Minibinder substitutions against a GDSL-like Lipase/Acylhydrolase from Bacteroidota

Target sequence: MQPIGFFNLGYGWDRIENVLWRVYHGELDGYQADEVVLMIGTNNLGLNSDNEIVEGLEFLLKQIKIRQPKAKIKVVGLLPRRDKEAEIKTINRQISKMVSLNNYSYLDVGNRLLTKNGKINESLFLDGLHPNEEGYSLIVNDIIE
Starting binder sequence: QSKWRYKIPGVLFFDDDDPFWRIDLILFRDSEGDSLLIRFIPEGDDTIRVIVEERDSNGNLVDRRVYRVRLRRR

The predicted pose of the binder on its target:
């Protein structure tokens, strides 16, 4: 596991990180963004420690800032998922703290996807992990506002 | 004419020692308030559905494209 190497910055033809790196870091042929909003995937949960996830995210945000130096950076907390709602709140507190210490902005839209009991609203998810189109509609509006 | 230029390949190759990419969403917004939103949705072990949405400054969807990126181990 490589927290500093959360993204492999090396080049190779058609390597996944090279393509995603260019898309993720705004290689839009010299285009300069005013704002970049990022949400990392919940798929890291259970595969990486919370500290590895937070350190990897901090490294990624630094790389984005280098490439988009005038952009404001906003981080969206991980979305809730079935049977991991409390665990996600825990790592989101750590993400929020790291984001604040780096003077980036933090947004948590997860409550949009929960019932009053703090469990995911299953009608907004395909499989308890990925929101369906209705679920994404709810969070996209908060993100693009 | 789109102000956004981006490249989404049909196939990506990866090695066992590559850290696997785990971004769900990234958005770029420019000084005019227009945005480009990119969502990454895994489909099984070998495919990522990539949804790219352009919106104007009022948040109206003006273009939406869907790509399927196949993952291949080297």
């Amino acid at each position: 596991m490589q927290p500093i190497g959360f993204f492999n910055l090396g080049y190779g033809w058609d390597r996944i990180e090279n393509v995603l790196w260019r898309v993720y870091h705004g290689e839009l042929d010299g285009y300069q963004a005013d704002e970049v909003v990022l949400m990392i995937g919940t798929n890291n949960l259970g595969l990486n420690s919370d500290n590895e996830i937070v350190e990897g995210l901090e490294f990624l945000l630094k790389q984005i800032k280098i490439r988009q130096p005038k952009a404001k950076i906003k981080v969206v907390g991980l979305l809730p998922r079935r049977d991991k709602e409390a665990e996600i709140k825990t790592i989101n507190r750590q993400i929020s703290k790291m984001v604040s210490l780096n003077n980036y902005s933090y947004l948590d839209v997860g409550n949009r996807l929960l019932t009053k009991n703090g469990k995911i609203n299953e009608s907004l998810f395909l499989d308890g992990l990925h929101p369906n189109e209705e679920g994404y509609s709810l969070i996209v509006n908060d993100i693009i506002e | 004419q789109s102000k956004w230029r981006y490249k989404i390949p049909g196939v990506l190759f990866f090695d066992d020692d590559d850290p696997f990419w785990r971004i769900d969403l990234i958005l770029f917004r420019d000084s005019e308030g227009d945005s480009l939103l990119i969502r990454f949705i895994p489909e099984g072990d070998d495919t990522i559905r990539v949804i790219v949405e352009e919106r104007d400054s009022n948040g109206n969807l003006v273009d939406r494209r869907v790509y399927r990126v196949r993952l291949r181990r080297r």

The structures and effects described here are all computed by a structural model; they are likely, but none has been verified by experiment.

1. Should I expect p.Asp15Tyr together with p.Arg39His to leave binding to the target intact, or change it, taking the starting design as the baseline? Prediction: Change it, much for the worse; the baseline stands. Asp15 lies in a binder loop and forms a salt bridge with the target's Arg15. Arg39, on the binder's third strand, forms another with the target's Glu133 and also lies against its Tyr136. With both substitutions in place, the model no longer settles on a reliable placement, so there are no new contacts to read. A plausible reason is lost charge pairing, since Tyr is uncharged and His is mostly so, but the mutant does not show which substitution matters more.

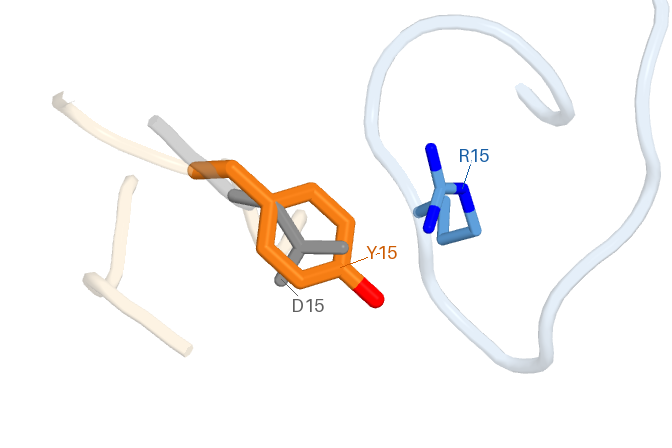
p.Asp15Tyr laid onto the earlier design's pose near target Arg15, with the old side chain gray, the new one orange and the target blue. The close-ups each come from a single predicted structure, whose polar contacts are dashed; the discussion ignores those that don't recur across predictions.

2. Assess whether p.Arg55Tyr damages binding to the target. Prediction: It doesn't; binding improves, and Tyr55 is carried forward into the baseline. Residue 55 is on the binder's fourth strand, where both the old Arg and the new Tyr rest against the target's Ile144. Elsewhere, binder Ile38 loses its contact with target Val23, and binder Arg39 loses its salt bridge with target Glu133. The gain probably reflects the better match of an aromatic ring, rather than a charged chain, to a greasy neighbour such as Ile144.

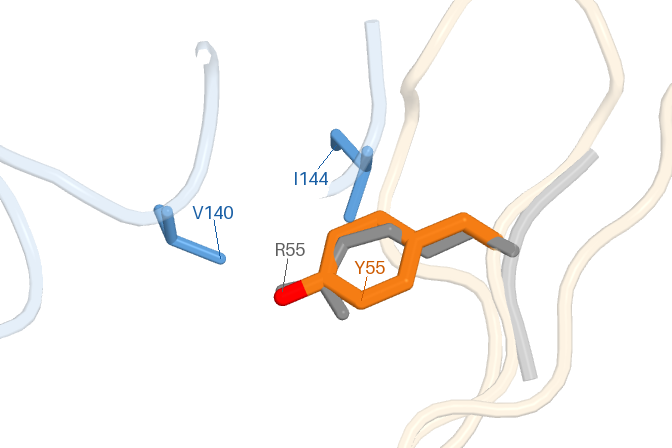
p.Arg55Tyr beside target Val140 and Ile144.

3. Can you tell me, please, whether binding to the target gets worse or better with the p.Phe28His and p.Tyr55Ile double mutant? Prediction: Worse, most likely, and by a wide margin; the baseline is kept. Phe28, on the binder's second strand, packs against target Val36, while Tyr55 covers target Ile144. The model finds no dependable placement for the mutant, so neither new side chain can be assigned a contact. His is more polar than Phe and may suit the greasy surface around Val36 less well. The part played by p.Tyr55Ile cannot be separated here.

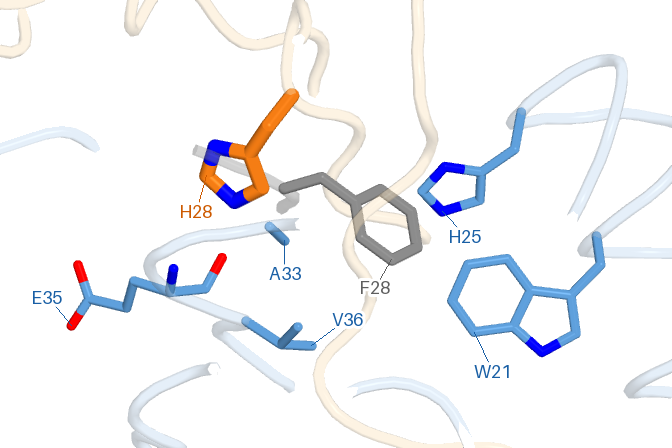
p.Phe28His laid onto the earlier design's pose, among target Trp21, His25, Ala33, Glu35 and Val36.

4. Does the pair p.Phe14Tyr and p.Arg22Glu confer improved recognition of the target? Prediction: Yes, recognition improves, and both substitutions join the baseline. Residue 14, on the binder's first strand, has only a slight contact with target Arg15 before and after. Residue 22 is in a loop, where Arg made glancing contact with target Ile40, Gly41 and Asn43. Glu22 instead has a backbone-to-backbone hydrogen bond with Gly41 and a hydrogen bond to Asn43. Glu's polar side chain plausibly suits Asn43, though the two substitutions came together and the credit cannot be divided. Nearby, binder Trp21 now meets target Phe6 rather than Gly56.

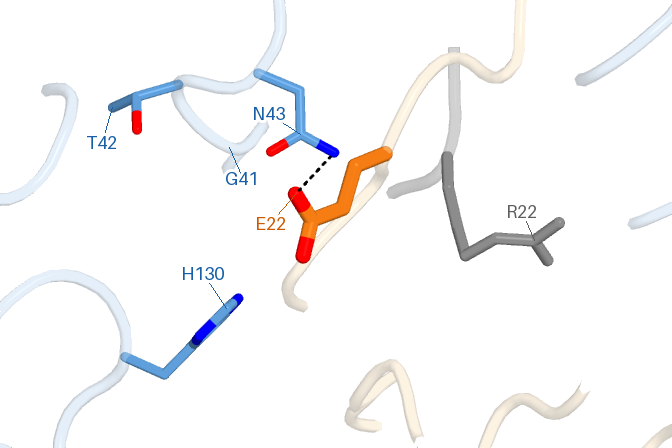
p.Arg22Glu near target Gly41, Thr42, Asn43 and His130.

5. If p.Leu12Ile were made, would binding to the target suffer? Prediction: Yes, binding would suffer badly, and the baseline is unchanged. Leu12 is on the binder's first strand, lying against target Arg15. After the substitution, the model cannot place the binder with confidence. Ile is as greasy as Leu but branches closer to the backbone, so shape may matter here; the contacts alone do not explain so large a loss.

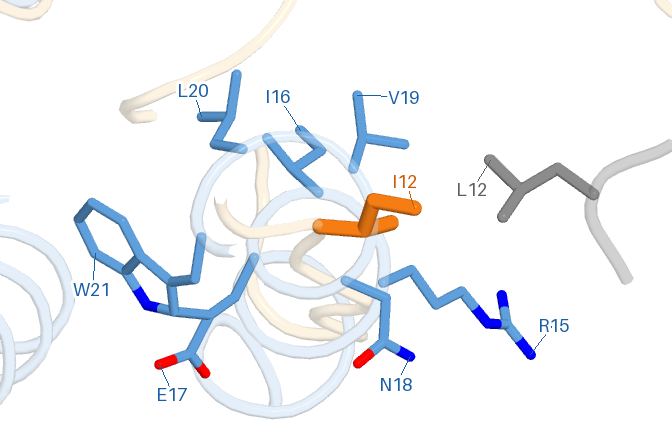
p.Leu12Ile laid onto the earlier design's pose, near target Arg15, Ile16, Val19 and Leu20.

6. How would p.Lys7Leu combined with p.Arg64Lys change the binder's engagement with the target? Prediction: It weakens engagement severely, so neither substitution is kept. Lys7, in a loop, only brushes target Val19, whereas Arg64, on the fifth strand, forms a salt bridge with target Glu133. Neither replacement keeps a stable contact, and the binder moves on the target. Binder Pro9 leaves Val19 and Trp21 leaves Phe6, while a few new contacts, such as binder Arg29 against target Ile144, do not make up for it. Losing the pairing with Glu133 may contribute, even though Lys keeps the positive charge, but the two changes are not separated.

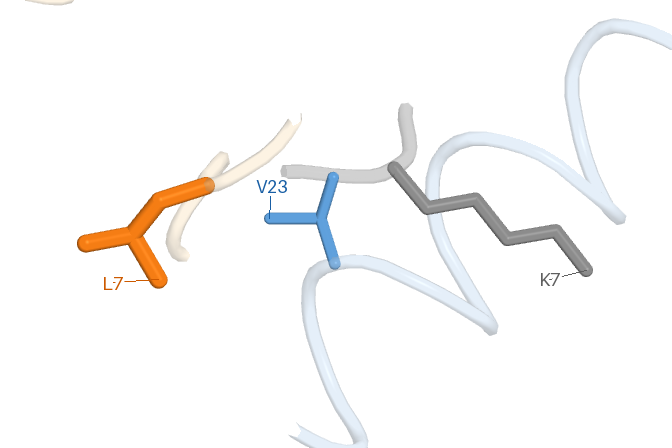
p.Lys7Leu near target Val23, with the old binder laid onto the new pose.

7. Should I expect p.Phe28Glu to leave binding to the target intact, or change it? Prediction: Change it, very much for the worse; Phe28 stays in the baseline. In the current model, this second-strand side chain is surrounded by target Leu20, Trp21, Ala33 and Val36. With Glu, no trustworthy placement emerges. A negative charge is likely a poor match for this mostly greasy pocket. Because this substitution is made alone, it shows that position 28 is itself sensitive, which fits the earlier loss with His.

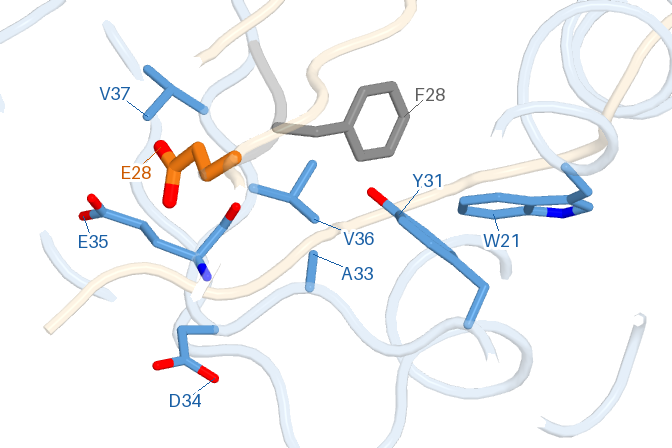
p.Phe28Glu laid onto the earlier design's pose, among target Trp21, Ala33, Asp34, Glu35 and Val36.

8. Assess whether p.Asp30Gln with p.Arg74Glu damages binding to the target. Prediction: It does; binding suffers heavily, and the baseline remains. Asp30, at the second strand, has a marginal contact with target Asp34. Arg74, in the loop at the binder's end, lies against target Tyr11 but sits near Arg15, which carries the same charge. The model gives the mutant no reliable position. The old contacts do not account for a loss this large: both substitutions remove a like-charged neighbour, which might have been expected to help.

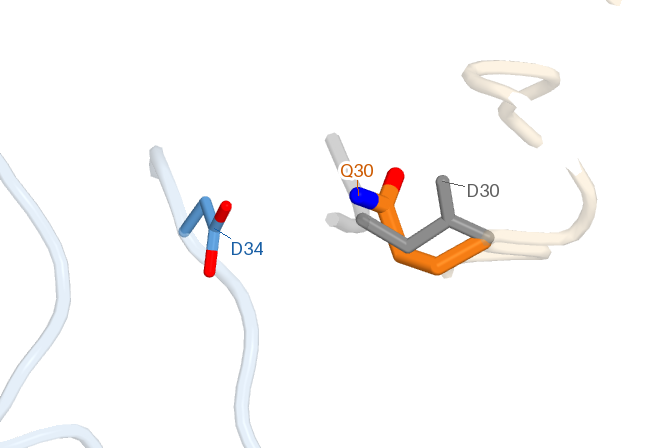
p.Asp30Gln laid onto the earlier design's pose, near target Asp34.

9. Can you tell me, please, whether binding to the target gets worse or better with the p.Glu22Phe and p.Asp24Ile variant? Prediction: Worse, most likely, and strongly so; the baseline holds. Phe22 keeps the backbone pairing with target Gly41 and touches Phe7 and Thr42, but gives up the hydrogen bond to Asn43. Ile24, on the second strand, keeps its pairing with target Met39 and adds contact with Tyr136. The binder nevertheless shifts, and binder Tyr6, Pro9 and Trp21 lose target Val23, Val19 and Phe6 respectively. Phe cannot replace Glu's side-chain hydrogen bond, which may be part of the cause, but this mutant alone does not single out either substitution.

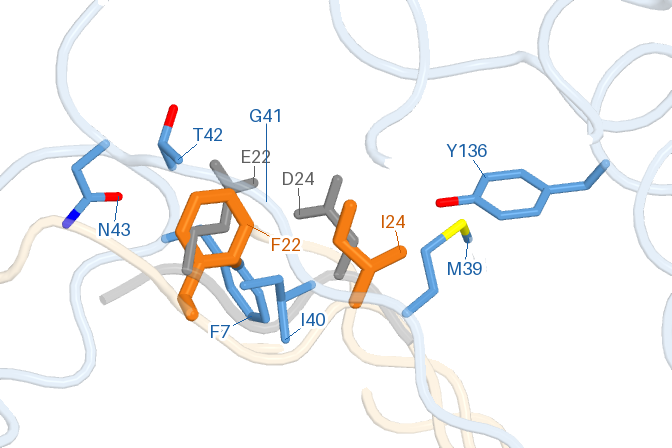
p.Glu22Phe and p.Asp24Ile near target Phe7, Met39, Gly41, Asn43 and Tyr136.

10. Does p.Asp18Glu confer improved recognition of the target? Prediction: No; recognition is essentially unaffected, and the baseline keeps Asp18. In its loop, Asp18 hydrogen-bonds to target Asn8 and forms a salt bridge with target Arg15. Glu18 retains only a faint contact with Asn8, and the binder's position shifts. Binder Pro9 also leaves Val19, and Phe28 leaves Trp21. Glu has the same charge but a longer chain, which may explain the altered contacts; why their loss costs so little is not clear from the model.

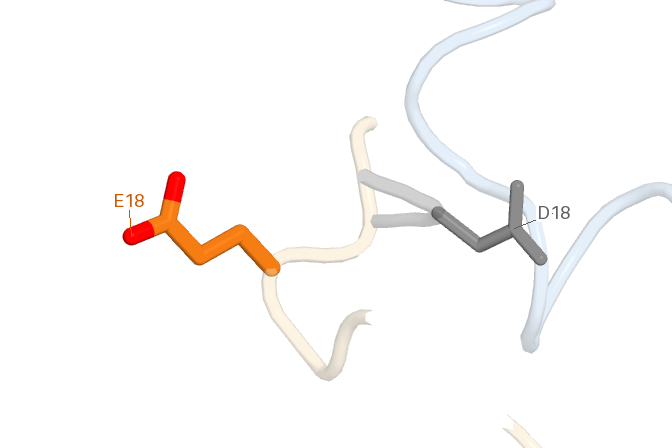
p.Asp18Glu with the old binder laid onto the new pose, where no target residue is close enough to be drawn.

11. If p.Tyr14Trp were made, would binding to the target suffer? Prediction: No, it would hold steady, and the baseline retains Tyr14. Tyr14 has little more than a light touch on target Arg15. Trp14 turns up against target Gln2 instead, as the binder shifts and its Tyr6 loses Val23. Both side chains are large and aromatic, which may be why the exchange is tolerated.

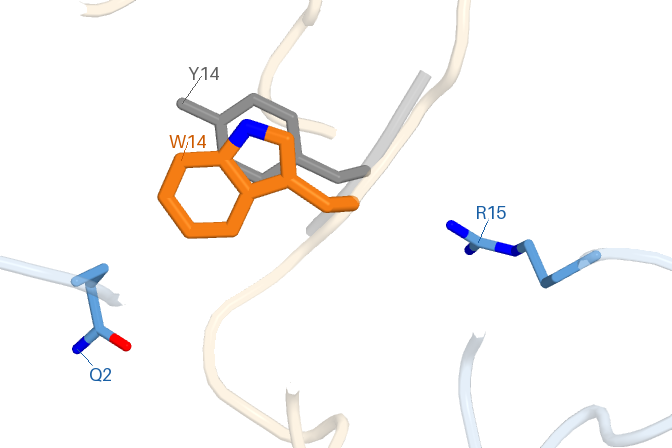
p.Tyr14Trp near target Gln2 and Arg15.

12. How would p.Arg5Tyr plus p.Leu27Ala change the binder's engagement with the target? Prediction: It weakens engagement greatly, and the baseline is not altered. Arg5, in a loop, pairs with target Val23 through the backbone and lies against His25; Tyr5 holds no lasting contact. On the second strand, Ala27 keeps Leu27's backbone pairing with target Val37 but no longer reaches Ile143 or Ile144. The binder also shifts, and binder Arg39 loses its salt bridge with target Glu133. The smaller Ala probably leaves greasy surface uncovered, though p.Arg5Tyr may share the blame.

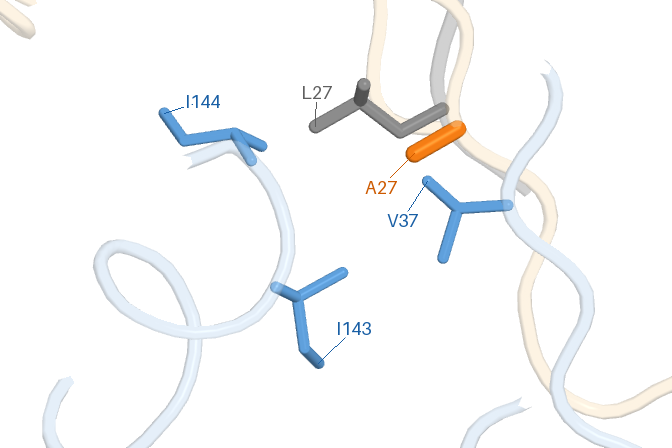
p.Leu27Ala near target Val37, Ile143 and Ile144.

13. Should I expect p.Arg5Ser with p.Arg74Asp to leave binding to the target intact, or change it? Prediction: Leave it roughly intact; the baseline keeps both Arg residues. Ser5 only grazes target Val23 and Tyr24, without the former backbone pairing or the contact with His25. Asp74 gives up target Tyr11 and lies at the edge of Arg15. Replacing a like charge near Arg15 with an opposite one might offset some of the lost contact, but the pair cannot show this.

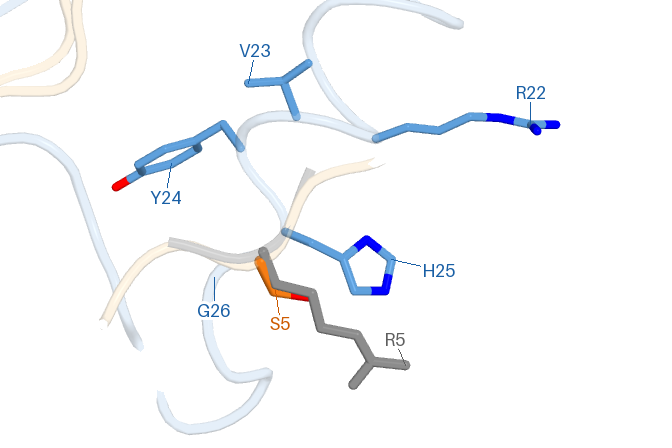
p.Arg5Ser near target Arg22, Val23, Tyr24, His25 and Gly26.

14. Assess whether p.Asp24Ile, made alone, damages binding to the target. Prediction: It doesn't; binding is stable, and Asp24 remains in the baseline. Ile24 preserves the backbone pairing with target Met39 and the contacts with Ile40 and Gly41. Those shared contacts probably explain the tolerance. The result also shifts suspicion for the earlier double mutant's loss towards p.Glu22Phe, or towards the combination.

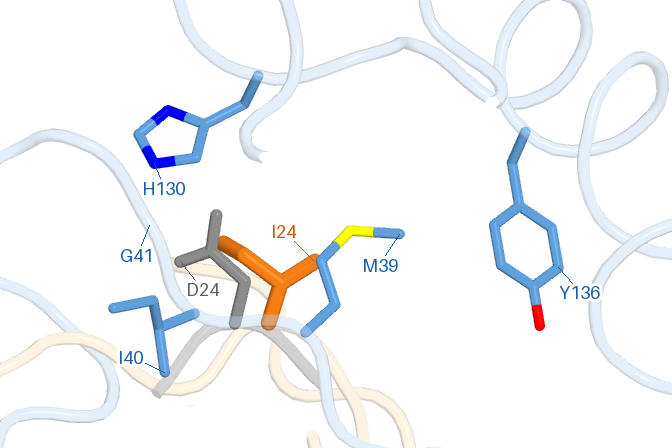
p.Asp24Ile near target Met39, Ile40, Gly41, His130 and Tyr136.

15. Can you tell me, please, whether binding to the target gets worse or better with p.Phe20Tyr and p.Ile23Met together? Prediction: Worse, most likely, and the baseline is retained. Both residues sit in a loop. Phe20 barely meets target Asn43 and Asn44, while Tyr20 moves against Ile4. Ile23 fills a greasy site formed by target Ile16, Leu38 and Leu60; Met23 contacts Ile40 instead. Binder Asp24 gains hydrogen bonds to target Gly41 and Thr42, yet the expected balance is still unfavourable. Met's longer, more flexible chain may fill the site less well, but p.Phe20Tyr could also contribute.

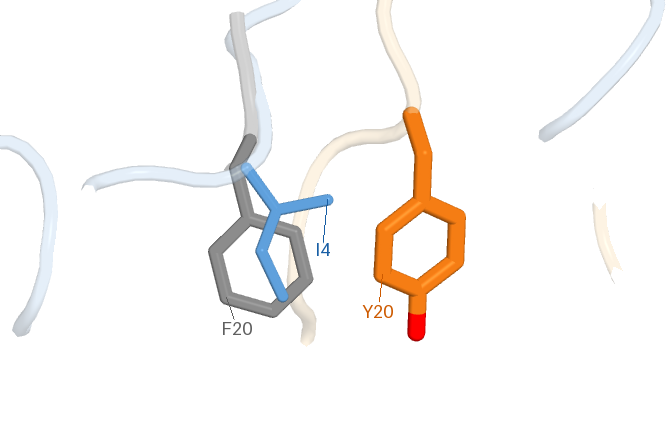
p.Phe20Tyr near target Ile4, with the old binder laid onto the new pose.

16. Does p.Asp24Thr confer improved recognition of the target? Prediction: No; recognition is about the same, and the baseline is unchanged. Thr24 keeps the backbone pairing with target Met39, and its side chain hydrogen-bonds to the backbone of Gly41, while contact with Ile40 is lost. The retained pairing again offers a likely reason for the tolerance.

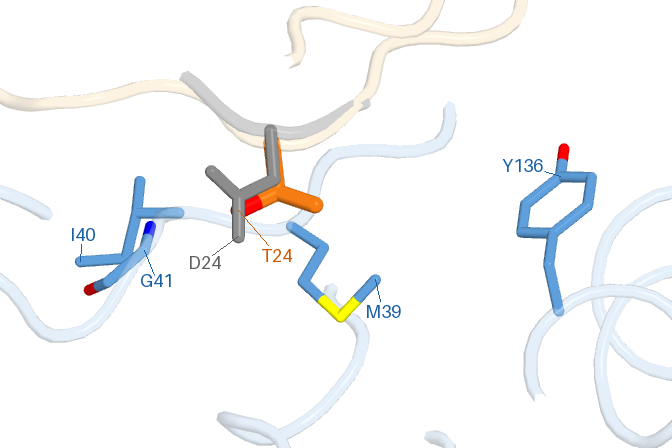
p.Asp24Thr near target Met39, Ile40, Gly41 and Tyr136.

The best design overall is the starting binder with p.Phe14Tyr, p.Arg22Glu and p.Arg55Tyr, and it is predicted to bind far better than the start.

Final binder sequence: QSKWRYKIPGVLFYDDDDPFWEIDLILFRDSEGDSLLIRFIPEGDDTIRVIVEEYDSNGNLVDRRVYRVRLRRR

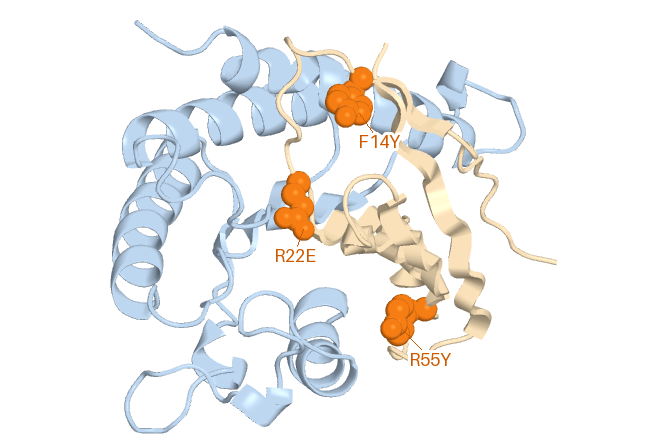
The whole final complex, with the target pale blue, the binder pale orange and the side chains that differ from the start shown as orange spheres.

What does this target want from a binder? The predictions favor a second strand that pairs along the target's edge strand, with binder Leu25, Leu27 and Arg29 meeting Met39, Val37 and Asp34 to Glu35. Position 28 needs a greasy aromatic: Phe fits, Glu alone is costly, and His fails in company. Leu is favored at 12, where even Ile is costly. Leu at 27 and Ile at 23 also look preferable to Ala and Met, although those losses came in pairs.

At the rim, Tyr is favored over Arg at 55, beside Ile144. Glu at 22 appears helpful near Asn43, and Phe there is suspect. The salt bridges from Asp15 to Arg15, and from Arg39 and Arg64 to Glu133, seem worth keeping, but no single substitution tests them.

Other positions look more forgiving. Position 24 accepts Asp, Ile or Thr, 18 accepts Asp or Glu, and 14 accepts Tyr or Trp. Ser5 and Asp74 are tolerated together, which leaves Tyr5 and Glu74 as unproven culprits in their failed pairs. Above all, the predictions advise against placing charge in the greasy pocket around Phe28 or trimming the side chains that cover the target's greasy surface.